Shaping an antibody against a Streptomyces phosphopantetheinyl transferase

The target is a 4'-phosphopantetheinyl transferase family protein from Streptomyces, possibly one domain of it: PRPPPHGRPALRTPGVGTPGVHFSLSHSGGLVLVALAGAPVGVDVEGLATAQAVLSARSALHVAERDELTLLPAHERPAAFTRAWVRKEAYLKGLGTGLVRDPALDYVGTGPLPVAPAPDWTLRDVLVPAGYAAAVALRSA

The starting binder is an antibody Fv: VH: QVQLVQSGAEVKKPGSSVKVSCKASGYTVSDHALHWVRQAPGQGLEWIGYIFPEEGETEYNQKFKDKATITADESTNTAYMELSSLRSEDTAVYYCARLEHDKDYWGQGTLVTVSS VL: DIQMTQSPSTLSASVGDRVTITCSASSSVTWVHWYQQKPGKAPKLLIYTIVFLASGVPARFSGSGSGTEFTLTISSLQPDDFATYYCHQAKNGIPTFGQGTKVEVK

Predicted starting complex, target first:
């Protein structure tokens, strides 16, 4: 009982053996992002981190990203951290490595423009409502 | 949705081997790293190793390097862990797990009992 | 390899108590995760990357720490929270777990 194409149809996870279809899902605070692609893809969305979470979790950022945060006024740090965090999570989801790969290894940037950590990946911010950040990573040919 | 379903409990004699299966559904087993973890009765969790089939990679805890062999069969979407030269201290529940930074998926566990 | 040491090994508590479990790493780590395990069940992720709650985890759980010292706190213990808790890290792709902390009824 899916709605017609004009609404948001329910997403079906591809079954085992569906070649060439890659899927990533993320949700936060009533927002849902879904990515489908013919290549590995990752997506992430999060609400702004609290100042306490930034202090505790900054060690999971690349050293250059931590330096970027230190140079910002304190009130700007939650947004900068959250941008970097969703970019990292999207990339790691795309890789499929899970815990095997340390998030601190890859530089993605805390500023307004993401940086792809590898030449065969595209990393982009996704436009979302205020109070959230989101990103998508896609492996290129 | 992602599920990991493991083969049933095994009772083995010392010196024999066992092969535990972990069938994945809801994703392609070769696209993600998959870990094996054991828990002896009344004890904590002990990591055995992982396989990341797309990259052709396996890694093992040094303790298990000569005991465990981890493989995957993409055609059946199933991972395996074989334990050789079983001894009584290998009695444990063995789990397969897909461990992500923000989410985990665990098999239900497979009890392997090694009795003399 | 990095060793993770939890304290205490066993903790007796009543419903409503504030519970704090600590985890010390033998050298600096970038993050820890916290798992909950009930008898006969697989572990379940509670907190990832030191501070973030996994999906469906109640707000009474929280994490903090950095470097070599990390904590899991339950602000007001509920009956569902009697379980064993493990900290976990994976520096250089090699996971290690703390030995566990059993939280049991006082």

Binder residues are marked HC (heavy chain) or LC (light chain), and unmarked residues belong to the target. Numbering runs sequentially along each chain rather than following an antibody scheme. All structures and binding effects here are computed, not measured.

The site centers on a target loop, G96 to D102, whose backbone hydrogen-bonds with the heavy chain's. The light chain's CDR-L2 loop meets a largely nonpolar helical surface formed by A53, S56, A57, F81 and W85, while CDR-H3 reaches a charged cluster around D44, E89 and K93.

1. The first trial applies LC T30->S and LC F52->L to the starting design. The threonine touches A60 and hydrogen-bonds with S59 and D102, while the phenylalanine rests against A57 and F81. The pair is predicted to destabilize the complex and is dropped. Serine keeps only the backbone bond to S59, and leucine contacts W85 instead of A57 and F81. Either loss could be responsible.

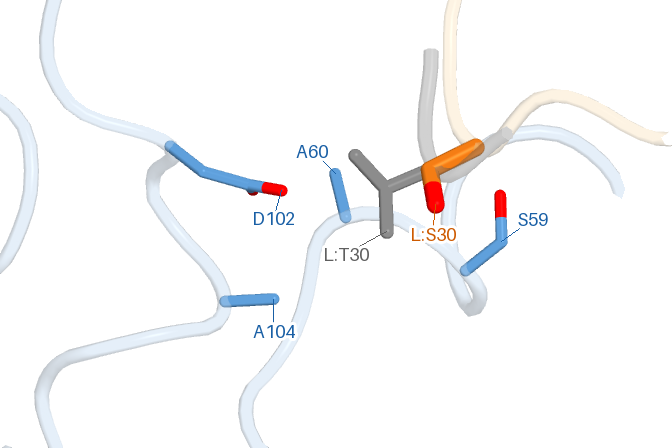
LC T30->S beside S59, A60 and D102, with the old side chain in gray, the new one in orange and target residues in blue. The close-ups each come from a single predicted structure, whose polar contacts are dashed; the text follows the consensus of the predictions, so the two can differ.

2. LC T30->I replaces the same threonine, and LC Y48->Q alters a framework residue that grazes E46 and W85. The design ranks about the same, so the start remains the current lead. Isoleucine keeps the threonine's contacts except the hydrogen bond to D102, suggesting that bond is dispensable. Glutamine stays peripheral, and some contacts elsewhere are exchanged.

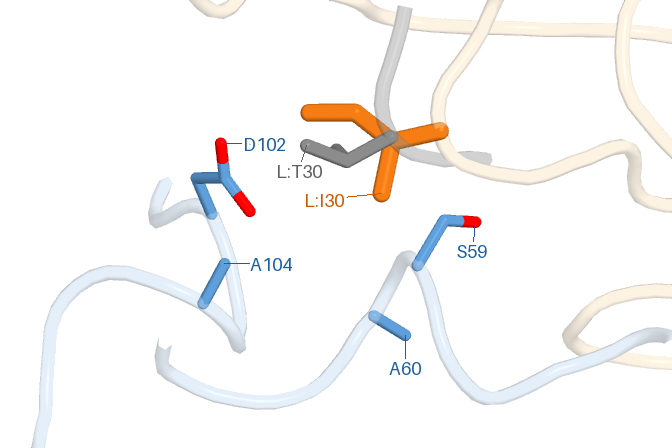
LC T30->I with S59, A60 and D102.

3. HC G26->L and HC D31->N alter the edge of the interface, where glycine skims P14 and V16, and aspartate skims H22, L95 and G96. Predicted affinity is essentially unchanged, and neither change is kept. Leucine brushes F23 and asparagine has the same faint contacts as aspartate, so both probably contribute little.

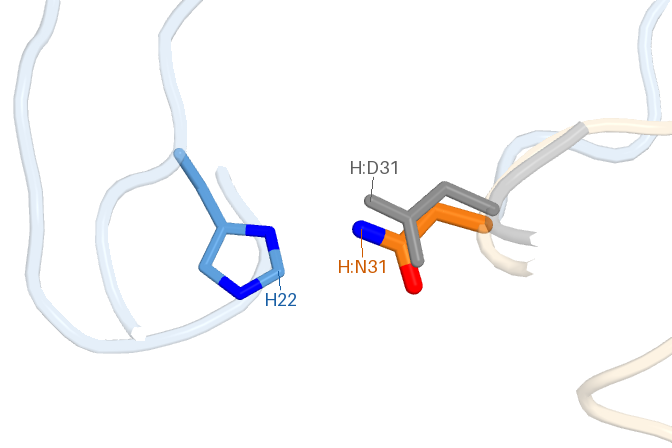
HC D31->N near H22.

4. Next come HC A33->V and LC W31->R. The alanine has a backbone hydrogen bond with G96, and the tryptophan lies against L99 and P103. Together the changes are expected to enhance affinity, and this becomes the current lead. Valine keeps the bond and reaches T97 and V100. Arginine hydrogen-bonds to the L99 backbone and lies along D102 and P103, though LC T30 loses its hydrogen bonds. Fuller packing and a positive charge beside acidic D102 are both plausible contributors.

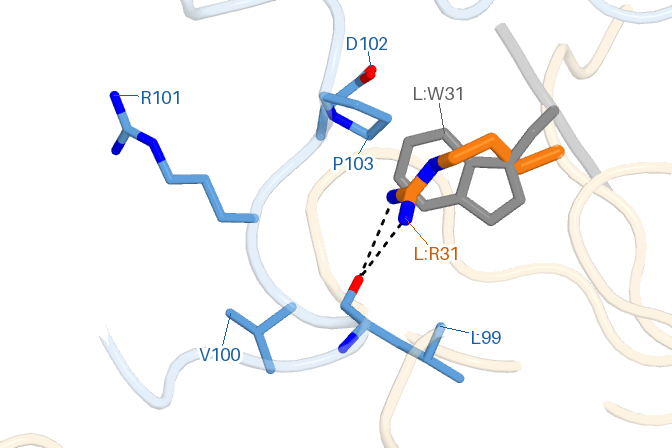
LC W31->R alongside target residues L99 to P103.

5. HC D31->L changes the lightly engaged edge position, while HC D102->I replaces an aspartate that forms a salt bridge with K93 but sits close to acidic D44, E46 and E89. This ranks worse than the current lead. Both new side chains make only glancing contact. Isoleucine removes the like-charge repulsion, but probably leaves a very polar patch without a partner.

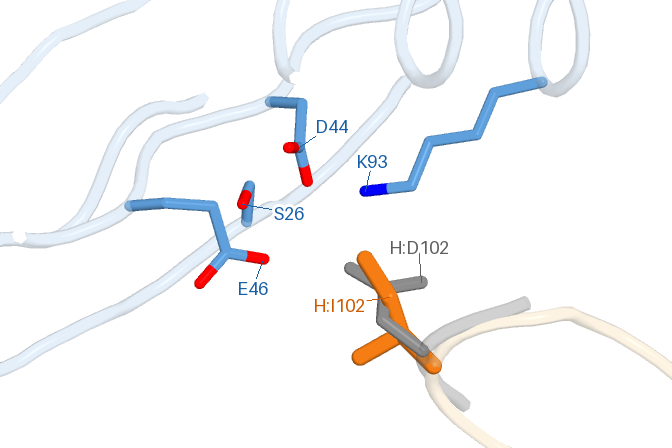
HC D102->I among D44, E46 and K93.

6. This trial pairs HC T28->H with LC F52->V. The threonine just reaches T18, and the phenylalanine now nestles among A57, F81 and W85. The combination is expected to hurt and is set aside. Histidine grazes V21, valine retains only W85, and HC H101 loses its bond to the G98 backbone. Valine seems too small to fill the ring's place.

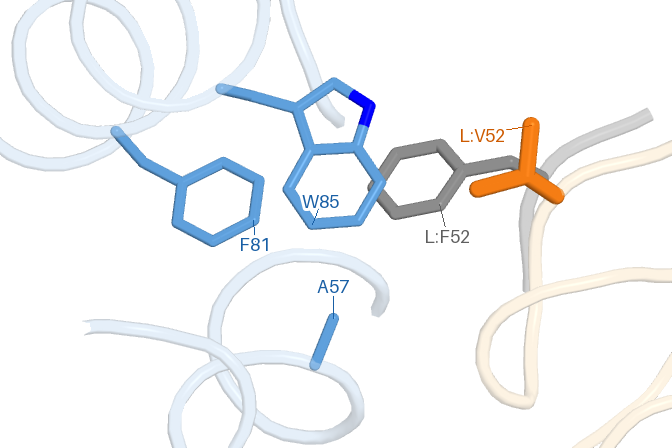
LC F52->V with A57, F81 and W85.

7. HC D31->S and HC D102->H revisit the edge aspartate and the one paired with K93. The changes are predicted to stabilize the complex, and both join the current lead. Serine remains marginal, histidine hydrogen-bonds to D44, and HC E100 settles against G98. Comparison with trial 5 suggests that shedding negative charge here pays when the replacement can still hydrogen-bond, although the serine's share cannot be separated.

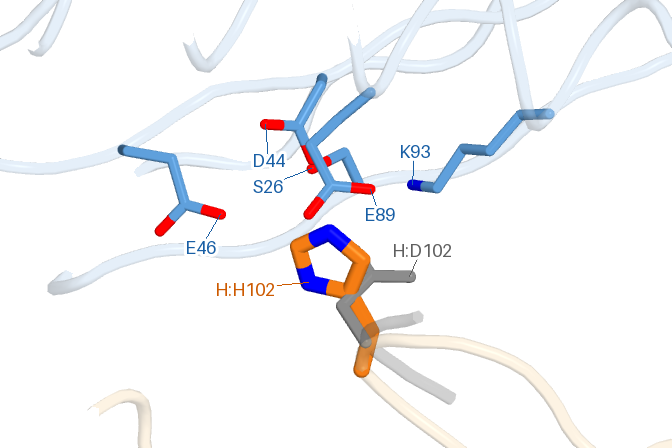
HC D102->H among D44, E46, E89 and K93.

8. LC Y48->M comes with LC V51->E. The tyrosine lightly touches E46 and E89, and the valine sits against A53. The result ranks far worse than the current lead. The binder shifts, leaving methionine without a lasting contact and glutamate against S56, while HC F52, HC E100 and HC H101 each lose an interaction. A charge is probably costly on this mostly nonpolar surface, but removing the tyrosine may also matter.

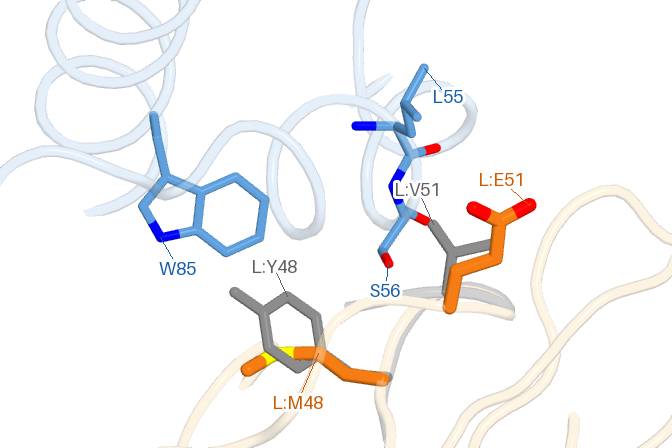
LC V51->E and LC Y48->M near L55, S56 and W85, with the old binder laid onto the new pose.

9. HC E100->N and LC I50->T replace side chains that lean on G98 and S56, respectively. They are expected to reduce affinity, so the current lead stands. Asparagine only skims G98 and L99, and threonine has no persistent partner. Looser packing at either position would account for the result.

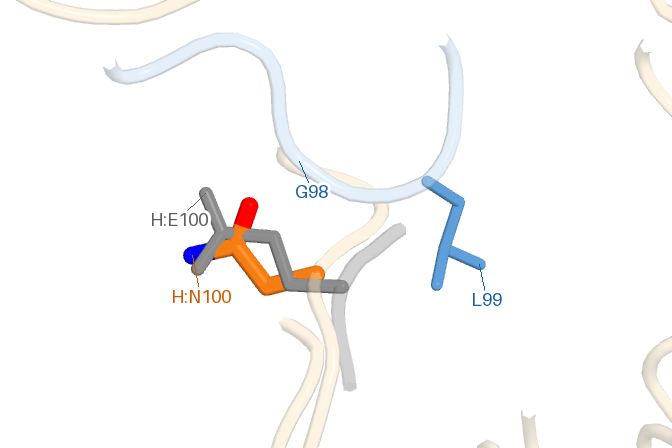
HC E100->N beside G98 and L99.

10. HC H32->F changes a residue touching G96. LC R31->Y replaces the arginine, which bonds to the L99 backbone, touches P103 and now forms a salt bridge with D102. The pair is predicted to destabilize the complex greatly and is discarded. The pose moves, with phenylalanine still on G96 but tyrosine keeping only P103. Losing arginine's polar interactions is the likelier cause.

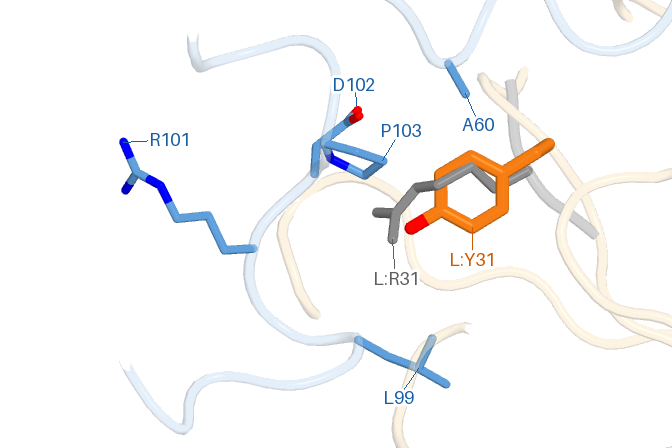
LC R31->Y with L99, D102 and P103.

11. HC V33->L accompanies LC T30->N. The valine bonds to G96 through its backbone and touches T97 and V100, while the threonine now engages only S59. This design ranks better and becomes the current lead. Leucine preserves valine's contacts, though HC L99 loses its packing against target L99. Asparagine adds hydrogen bonds to the S59 backbone and to D102. Its amide may suit those polar partners, and the larger leucine may fit the loop more snugly.

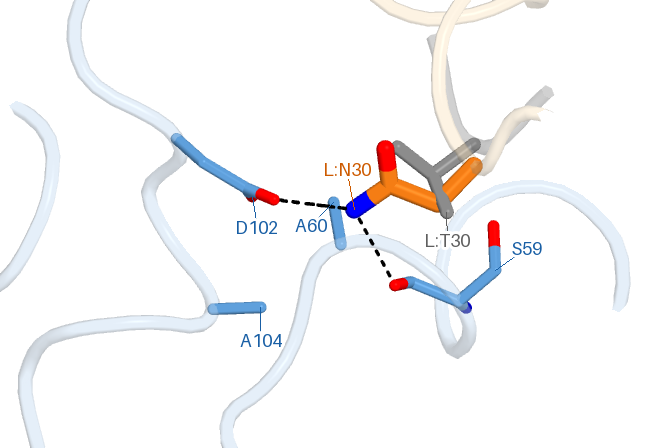
LC T30->N beside S59, A60 and D102.

12. LC V51->Y and LC P95->W enlarge a valine lying against A53 and S56 and a proline that grazes V100. These changes are expected to reduce affinity sharply and are not kept. Yet tyrosine adds a hydrogen bond to T50 and contact with Q52, and tryptophan presses against V100. Although HC E100 slips off G98, the contacts do not explain so large a drop. Crowding or an altered loop shape without proline is possible.

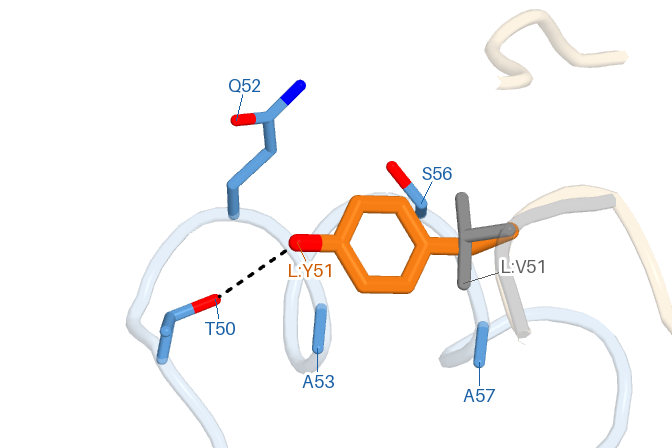
LC V51->Y with T50, Q52, A53 and S56.

13. HC E55->D shortens a side chain that forms a salt bridge with R139, and HC L99->H replaces a residue whose backbone pairs with target L99. The design ranks worse, leaving the current lead in place. Aspartate loses the bridge and merely brushes R12. Histidine keeps the backbone bond and adds contact with L99, but packing on T97 and G98 is lost elsewhere. The acid's shorter reach or a disturbed fit along the loop could be to blame.

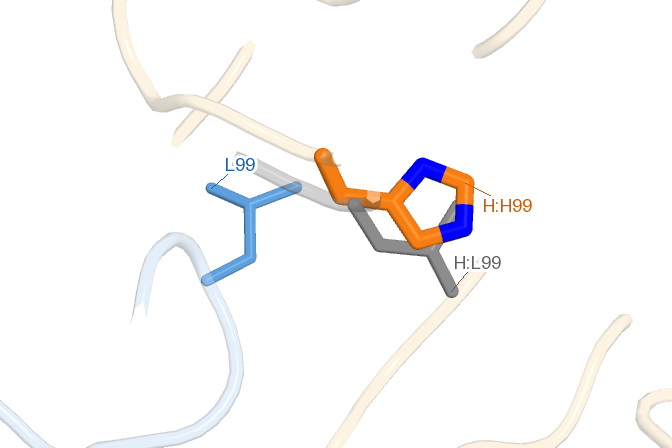
HC L99->H next to target L99.

14. HC E100->Q alters the glutamate resting on G98, and LC F52->Y adds a hydroxyl to the ring among A57, F81 and W85. The changes are expected to hurt and are dropped. Glutamine only grazes G98 and L99, and tyrosine keeps just W85. Leucine and valine also missed A57 and F81, suggesting that this patch prefers an unsubstituted ring, though none of these replacements was tested alone.

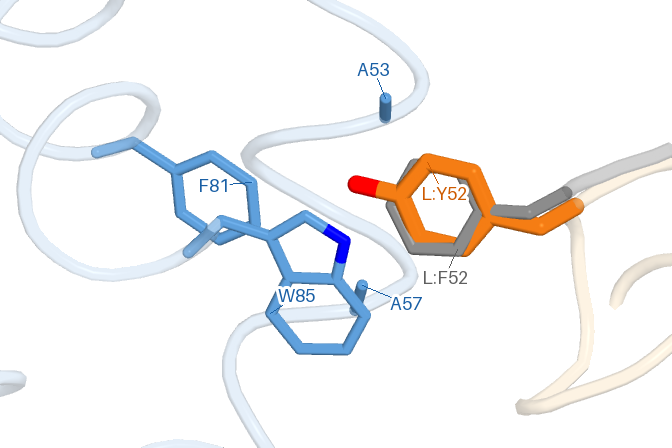
LC F52->Y with A53, A57, F81 and W85.

The best design overall comes from trial 11 and ranks far better than the start. It carries HC D31->S, HC A33->L, HC D102->H, LC T30->N and LC W31->R.

Its sequence is: VH: QVQLVQSGAEVKKPGSSVKVSCKASGYTVSSHLLHWVRQAPGQGLEWIGYIFPEEGETEYNQKFKDKATITADESTNTAYMELSSLRSEDTAVYYCARLEHHKDYWGQGTLVTVSS VL: DIQMTQSPSTLSASVGDRVTITCSASSSVNRVHWYQQKPGKAPKLLIYTIVFLASGVPARFSGSGSGTEFTLTISSLQPDDFATYYCHQAKNGIPTFGQGTKVEVK

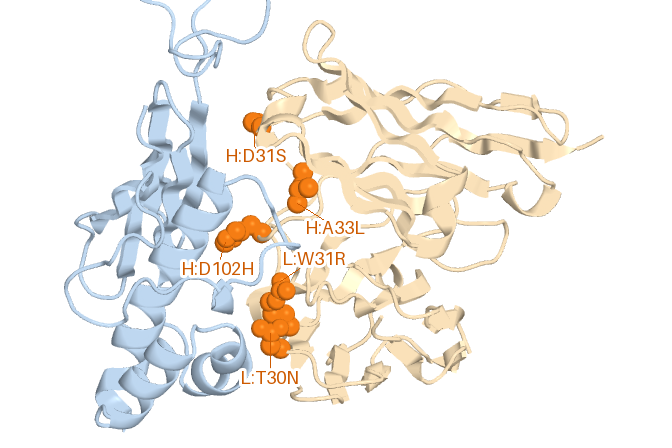
The whole final complex, with the target in pale blue, the binder in pale orange and side chains that differ from the start as orange spheres.

Because the changes came in pairs, what this target wants at each position is an inference. Along the central loop, the predictions favor backbone hydrogen bonds from HC 33 and HC 99, an aliphatic side chain such as leucine at HC 33, and glutamate at HC 100. Around target D102 they favor arginine at LC 31 and asparagine at LC 30. Histidine at HC 102 suits the charged cluster, and the glutamates at HC 54 and HC 55 pair with R139.

On the helical surface, the predictions favor keeping nonpolar LC I50, LC V51 and LC F52. They disfavor designs with acidic or bulky residues at LC 51, a purely hydrophobic side chain at HC 102, or no positive charge at LC 31.